Learning a peroxiredoxin surface, one edit at a time

A tyrosine sits on an exposed loop of this target, its broad aromatic ring offered to anything that docks nearby. Around it lie lysines and arginines, a second tyrosine on a neighbouring strand, and a short stretch containing a proline, an alanine and a cysteine. The target is a thioredoxin-dependent peroxiredoxin from Pelagibacterium, one of a family of enzymes that use a reactive cysteine to break down peroxides. The binder is a small helical protein. Every structure and every binding effect described here is a computational prediction, not a laboratory measurement.

Target sequence: MTKLIPGTPAPDFELPTDSGAPFKLSDHKGKSVLLYFYPQADTPACTNQNLDFTRLAEDFERANTILVGISPDSVEKLAKFRAKYDLSPILIADPDRVAIEAYGAWGEKKNYGKTYTGLIRTTVLVDAEGNIAQVWPNIRAKGHADRIITAVG

Starting binder sequence: DEEEYEREKERFLREMREFLKMDDDEFEDNIEGFRLYMRDFFRKYKRENKPFKRFLRKNRKLYRRLKKAFRKKKKGEGDEEADELLEILEEQ

The two are predicted to dock like this:
């Protein structure tokens, strides 16, 4: 299981956004980057999480923090997701789980006596120097954005 | 056997009732495990599914949530297990 260590360089990546345009994490030094990993566009919990970050967009801007949501959804699905709910964060398509796995957001889950692998809701704050500032592993979507703005603001 | 089936059927119905109480986080966190549990139950006890259909008919919100969740698992090719479960849910 990948362990992120605060104070060390955040794993870099270059992946498409919902427009198809590339996003490369290391291009954004000078601002904090809040990476939030969620399992699937347009489910109720994931939608509410993205809507909460959208509602708080100005607060994060005042905190010099770029909001970046990452999921295994395709570019096309994320474009529809943004349009349907008028979302403002950067939405990154990671169908091959490159960033998801590099950030330890993929792992074993166990319910009803069944074991399976899937996305673990994880949020990571990358500071303006490109280092990991804080990690919130295994979070619940409800209320999360409000807890994060308190921490960064 | 018949006694084991009846016990497991009642347990399965109890778990379905717990899904009625779940908020969105809980549902999404448990749905894949429940899908696997449901699959294994129906594969093991290839019996009439009337009690489960009746339960879902009376609980339309849960039925819609399950159907929607299982259909989203069909993106990407070859998810035969999701297809099987959708057939069970859509039979009457």
């Amino acid at each position: 299981m990948t362990k992120l260590i605060p104070g060390t360089p955040a794993p870099d990546f270059e992946l498409p956004t919902d427009s198809g345009a590339p996003f490369k994490l290391s291009d954004h030094k000078g601002k904090s980057v809040l990476l939030y990993f969620y399992p699937q566009a347009d489910t109720p919990a994931c939608t509410n999480q993205n809507l909460d970050f959208t509602r708080l967009a100005e607060d994060f801007e005042r905190a010099n923090t770029i909001l970046v949501g990452i999921s295994p959804d395709s570019v096309e699905k994320l474009a529809k997701f943004r349009a349907k709910y008028d979302l403002s964060p950067i939405l990154i398509a990671d169908p091959d789980r490159v960033a998801i796995e590099a950030y330890g957001a993929w792992g074993e889950k166990k319910n009803y006596g069944k074991t399976y692998t899937g996305l673990i809701r994880t949020t990571v704050l990358v500071d303006a120097e490109g280092n990991i500032a804080q990690v919130w592993p295994n979070i619940r979507a409800k209320g999360h954005a409000d807890r994060i703005i308190t921490a960064v603001g | 056997d018949e006694e084991e089936y009846e016990r497991e059927k009642e347990r399965f119905l109890r778990e379905m009732r717990e899904f009625l109480k779940m908020d969105d986080d809980e549902f999404e966190d448990n749905i894949e495990g429940f899908r696997l549990y449901m699959r294994d139950f129906f594969r093991k006890y290839k019996r009439e599914n009337k009690p489960f259909k009746r339960f879902l008919r009376k609980n339309r919100k849960l039925y819609r949530r399950l159907k929607k969740a299982f259909r989203k698992k069909k993106k990407g090719e070859g998810d035969e297990e999701a297809d099987e479960l959708l057939e069970i849910l859509e039979e009457q």

The exposed tyrosine is the target's Y112, and the other is Y116. In the starting model, the binder's second helix lies across this region. Its acidic residues D25, E28 and D40 pair with the target's R121 and K114, while F34, L36 and Y37 supply packing. D23, in the loop just before that helix, pairs with the target's R140. Each edit below is made on the working design, meaning the best one so far.

Q: Tell me plainly whether N30→K helps or harms the binder's binding.

A: It helps, by prediction, and the gain is plain. Position 30 is on the binder's second helix, where the original asparagine packs against the target's Y112. The lysine packs against N111 instead. Nearby, the backbone of binder residue G33 gains a hydrogen bond to Y116, while the backbone of D29 loses one to N111. Lysine's longer side chain may suit this spot better than asparagine's short one. The edit is kept, so K30 is now part of the working design.

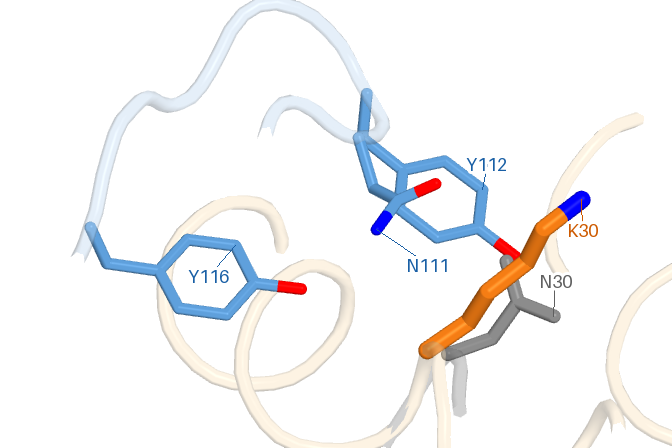
N30→K in close-up, with the old side chain gray, the new one orange, and the target's N111, Y112 and Y116 blue. Each close-up shows one of several predicted models, with close polar atoms joined by dashes; the discussion ignores those that don't recur across predictions.

Q: Would the D29→M variant be a stronger or a weaker candidate for binding the target?

A: Weaker, it seems, and by a large predicted margin. D29 is on the second helix, where its negative charge forms a salt bridge with the target's K109. Methionine is uncharged and cannot replace that pairing, which probably accounts for much of the loss. The model also fails to place the new side chain with any confidence. The working design keeps D29.

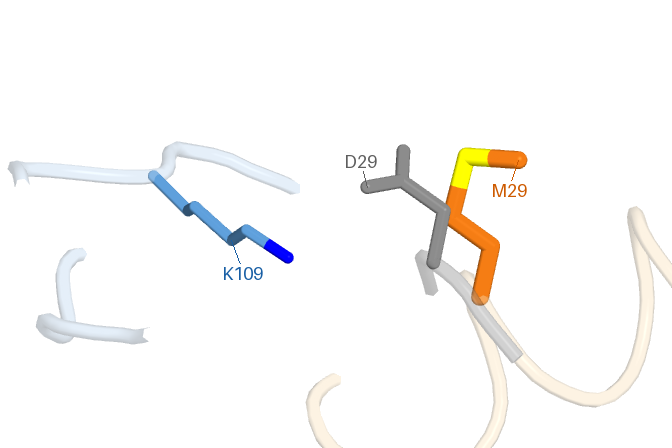
D29→M beside the target's K109, with the variant laid onto the earlier design's pose.

Q: How does the pair D29→H and L36→S affect this binder compared with the working design?

A: It probably underperforms by a wide margin. D29 again loses its salt bridge with K109. The histidine packs on the target's Y116, and its backbone bonds to N111. L36, further along the same helix, normally packs on K114 and Y116, but the serine holds no steady contact. The whole pose shifts too: D23 trades its salt bridge with R140 for one with R121, and D25 loses its hydrogen bond to the backbone of A141. Serine is small and polar, so lost greasy packing is a likely factor, but the two edits can't be separated. Neither is kept.

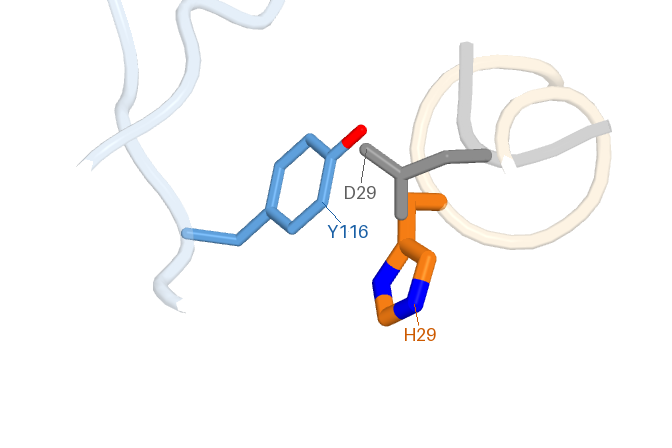
D29→H near the target's Y116, with the old binder laid onto the new pose.

Q: What are E28→S and L36→F, made together, likely to do to binding?

A: Likely diminish it, and severely. E28 is a busy residue on the second helix. It forms a salt bridge with the target's R121, hydrogen-bonds to T43 and to the backbone of A45, and packs on T43, P44 and A45. Serine has no charge to offer R121, which is a plausible source of trouble. L36 changes from one greasy side chain to a bulkier one, and neither new residue is placed confidently. The pair doesn't show how the blame divides, and both edits are dropped.

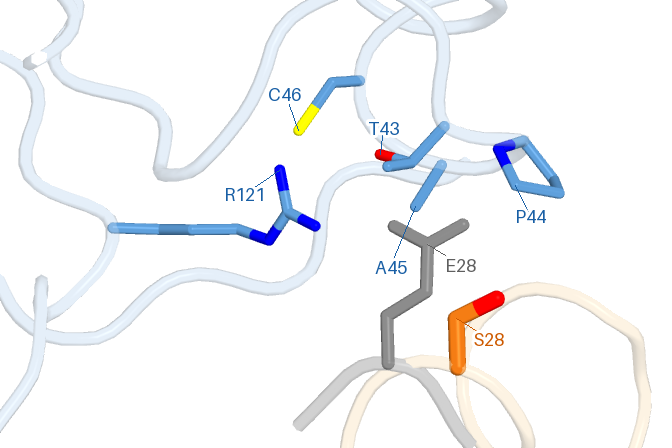
E28→S with the target's T43, P44, A45, C46 and R121.

Q: What does the pair E15→M and D24→L do to the binder's affinity for the target?

A: The prediction is that it lowers it, plainly though not drastically. E15, on the first helix, packs on the target's Y112, and methionine still does. D24, at the start of the second helix, packs on P44 and A45, while leucine keeps only P44. Elsewhere, K30 gains contact with Y112 as Y37 loses it. The reduced packing at position 24 may contribute, but these modest changes don't settle which edit costs more. The working design is unchanged.

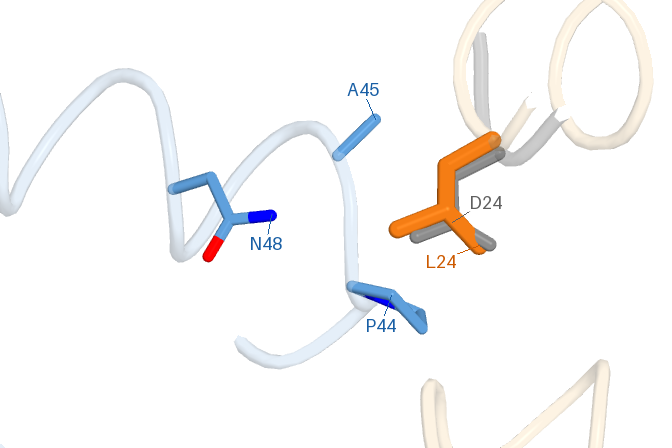
D24→L with the target's P44, A45 and N48.

Q: Assume K30→N and Y37→F were introduced. Is binding to the target predicted to drop?

A: Yes, it is predicted to drop a long way. The first edit restores the original asparagine, which again packs on the target's Y112 rather than N111. The second removes a tyrosine's hydroxyl, yet the phenylalanine still packs on Y112 and K114. G33's backbone hydrogen bond to Y116 disappears as well. Losing the longer, charged lysine fits the earlier gain at position 30, but the contacts don't explain so large a fall, and the share due to Y37→F is unknown. K30 and Y37 both stay.

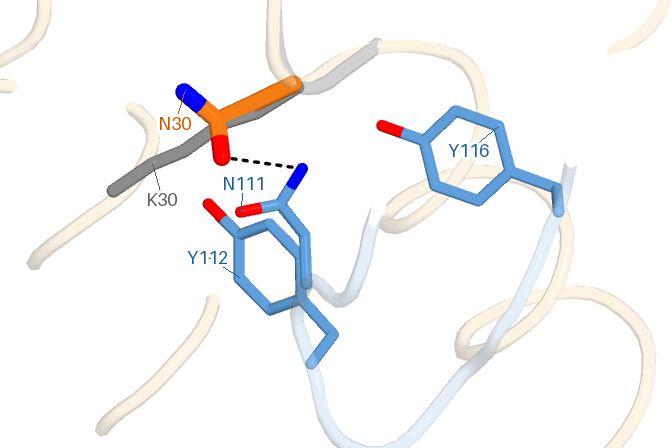
K30→N with the target's N111, Y112 and Y116.

Q: Tell me plainly whether E32→R helps or harms the binder's binding.

A: Neither, really; the prediction is about level. E32 is on the second helix and packs on the target's Y116. Arginine reverses the charge but packs on the same tyrosine, which suggests that charge matters little here. F19 picks up contact with Y112, while G33's backbone loses its hydrogen bond to Y116. With no clear gain, the working design keeps E32.

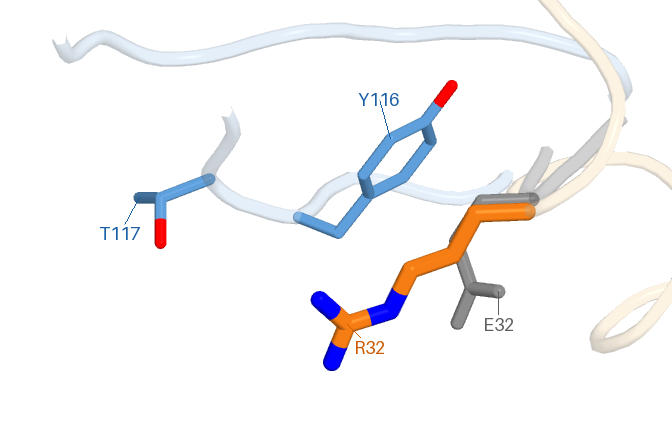
E32→R with the target's Y116 and T117.

Q: Would the D40→L variant be a stronger or a weaker candidate for binding the target?

A: Much weaker, according to the prediction. D40 lies towards the far end of the second helix, where it packs on the target's K114 and forms a salt bridge with it. Leucine still packs on K114 but has no charge to pair with the lysine, and that is the likeliest reason for the fall. The surroundings change too: L36 loses Y116, Y37 loses K114, and G33's backbone hydrogen bond goes. D40 stays in the working design.

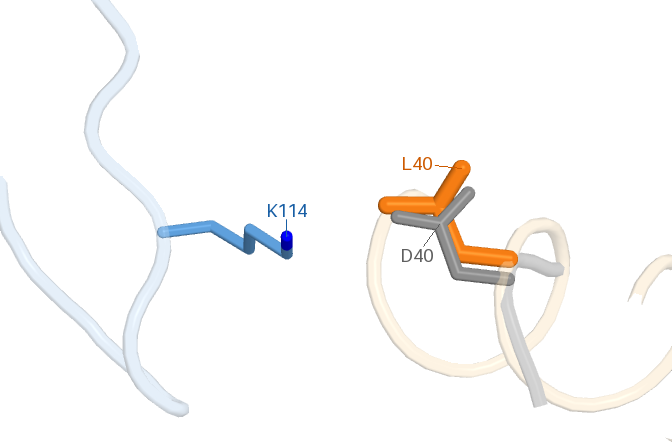
D40→L beside the target's K114.

Q: How does Y37→H compare with the working design?

A: It probably matches it. Y37, on the second helix, packs on the target's Y112 and K114, and histidine packs on the same two residues. Both side chains are aromatic rings with some polar character, which may be why the swap is tolerated. A level prediction isn't enough to displace the tyrosine, so Y37 remains.

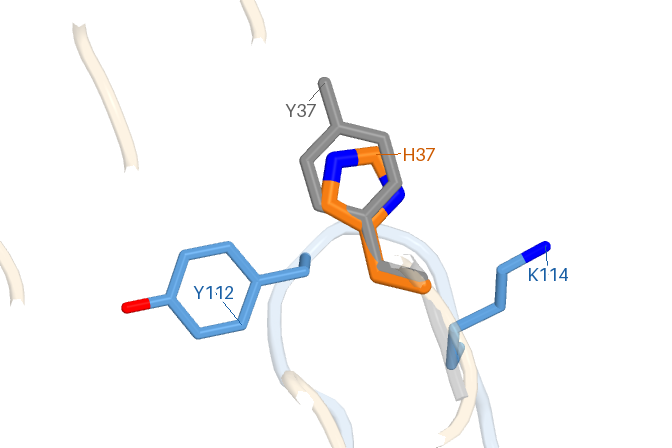
Y37→H with the target's Y112 and K114.

Q: What are E32→W and L36→G, made together, likely to do to binding?

A: Likely diminish it, by a large amount. E32 packs on the target's Y116, and L36 packs on both K114 and Y116. In the variant, neither position is modelled confidently. Glycine has no side chain to replace leucine's packing, so that loss probably hurts, although the bulky tryptophan arrives at the same time and may also be at fault. The working design keeps E32 and L36.

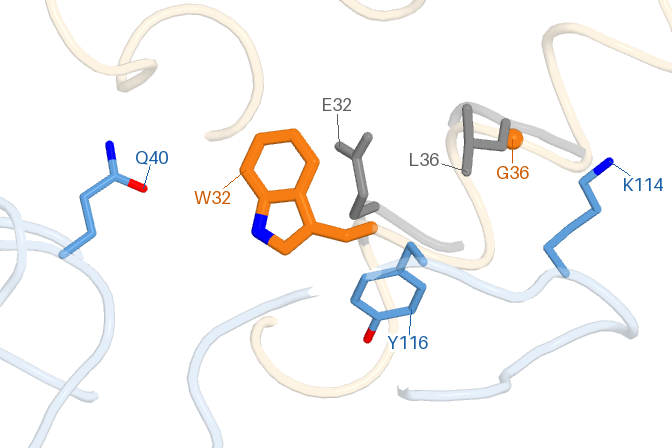
L36→G and E32→W with the target's Q40, K114 and Y116.

Q: What does E15→Y do to the binder's affinity for the target?

A: Nothing meaningful; predicted affinity holds steady. On the first helix, E15 packs against the target's Y112, and the new tyrosine does the same. An aromatic ring might be expected to suit another ring, but here it brings no predicted advantage over the acid. The spot seems tolerant of both, and E15 is retained.

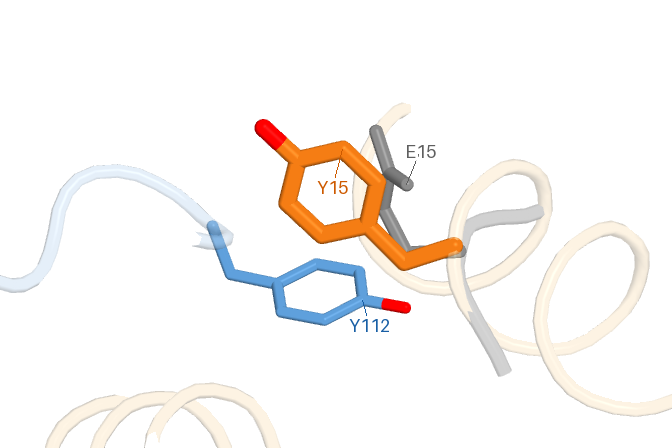
E15→Y beside the target's Y112.

Q: Assume G33→N were introduced. Is binding to the target predicted to drop?

A: Yes, sharply. G33 is on the second helix, and its backbone hydrogen-bonds to the target's Y116. Asparagine adds a side chain where there was none, and the model no longer places the residue confidently. Crowding is a reasonable inference. The missing hydrogen bond alone is a poor explanation, because E32→R lost it too and stayed level. The glycine stays.

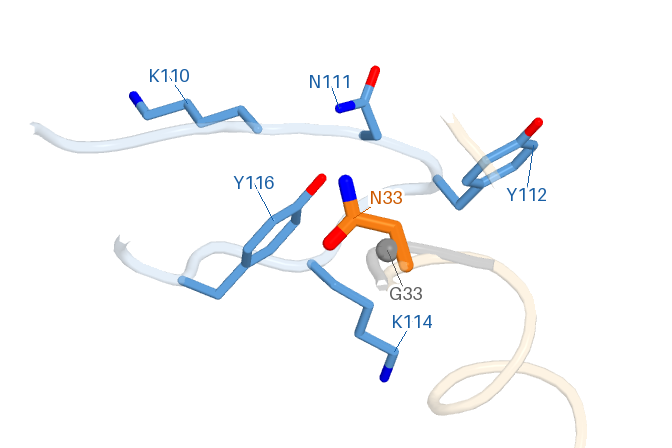
G33→N with the target's K110, N111, Y112, K114 and Y116, the variant laid onto the earlier design's pose.

Q: Tell me plainly whether F19→L and K75→E, made together, help or harm the binder's binding.

A: They help, by prediction, and plainly. F19, on the first helix, only grazes the target's Y112, and so does the leucine. K75, on the fourth helix, has no steady contact with the target either before or after its charge is reversed. The one change recorded at the interface is that K30 now packs on Y112 as well as N111. That is a thin explanation for the gain, and nothing shows which edit deserves the credit. Both are carried forward with K30.

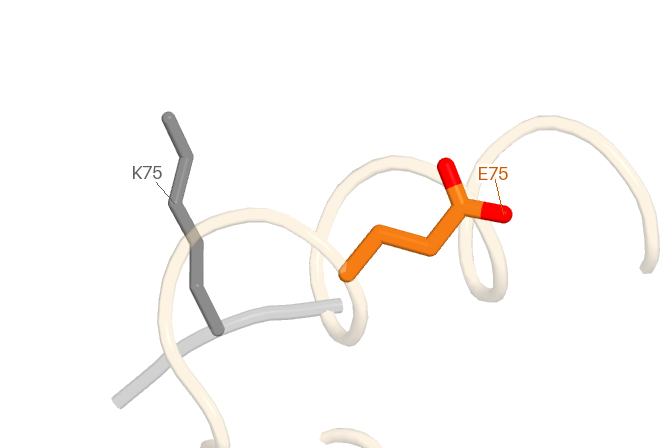
K75→E on the binder's fourth helix, with the old binder laid onto the new pose and no target residue close enough to be drawn.

Q: Would the E32→M variant be a stronger or a weaker candidate for binding the target?

A: Neither; it seems equivalent in the prediction. Methionine packs on the target's Y116 just as E32 does. The model loses G33's backbone hydrogen bond to Y116 and a salt bridge between the binder's K72 and the target's D42, yet the overall forecast doesn't move. Like arginine before it, methionine suggests that this position needs contact more than a particular charge. E32 stays.

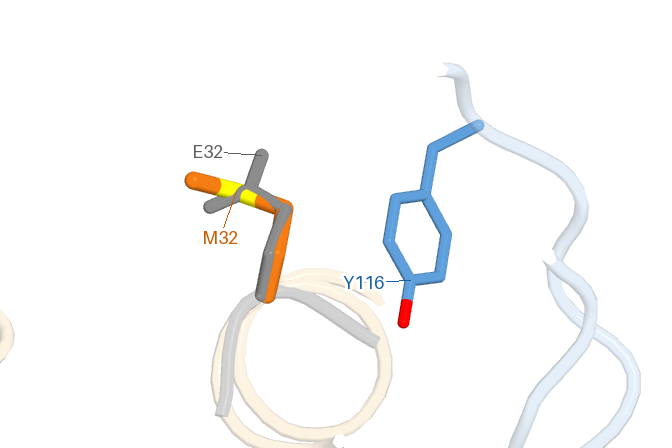
E32→M beside the target's Y116.

Q: How does the pair E32→M and K72→H compare with the working design?

A: It probably matches it. M32 again packs on the target's Y116. K72, on the fourth helix, forms a salt bridge with D42, packs on it and hydrogen-bonds to its backbone. Histidine packs on D42 and Q40 and hydrogen-bonds to Q40, while K30 loses its contact with Y112. The new polar contacts may offset the lost ones. Neither edit is adopted.

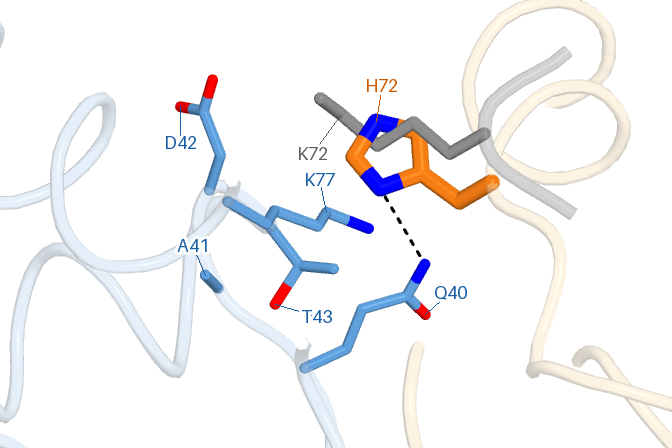
K72→H with the target's Q40, A41, D42, T43 and K77.

Q: What's K68→R likely to do to binding?

A: Likely nothing. K68 is on the fourth helix and has no steady contact with the target. Arginine keeps the positive charge and adds only a marginal touch on P44, so a level prediction is unsurprising. The lysine stays.

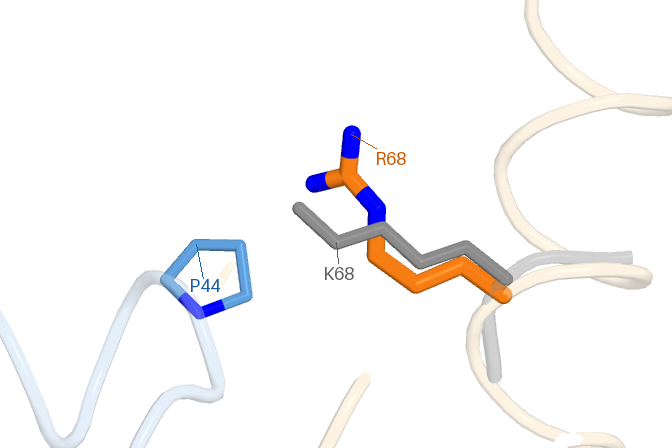
K68→R near the target's P44.

That leaves the working design with N30→K, F19→L and K75→E as the overall best. It is predicted to be far better than the starting binder, and its interface is modelled with confidence.

Final binder sequence: DEEEYEREKERFLREMRELLKMDDDEFEDKIEGFRLYMRDFFRKYKRENKPFKRFLRKNRKLYRRLKKAFRKKKEGEGDEEADELLEILEEQ

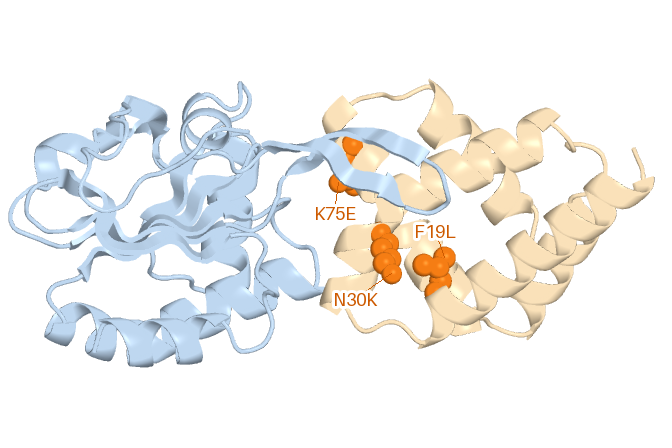
The whole final complex, with the target pale blue, the binder pale orange, and the side chains that differ from the start shown as orange spheres.

What does this target want from a binder? The predictions favor an acidic second helix set against the target's basic residues. D29 facing K109 and D40 facing K114 have the clearest support, since replacing either one alone with an uncharged, greasy residue is costly. E28 facing R121 looks important too, though it was only changed alongside L36. D23 and D25 reach R140, R121 or both in the final model, but were never edited, so their value is inferred from contacts alone.

Between those charges, the predictions favor keeping G33 free of a side chain and L36 as leucine. Serine, phenylalanine and glycine at 36 all appeared in badly losing designs, though always with a partner edit. Position 30 favors a long, positively charged lysine near N111 and Y112.

Other positions are more forgiving. Y37 can become histidine, E15 can become tyrosine, and E32 can become arginine or methionine without much predicted change. The main things to avoid are removing the acids that face lysines and arginines, adding bulk at G33, and giving up the packing around K114 and Y116. The benefit of F19→L with K75→E is worth keeping, but its cause remains open.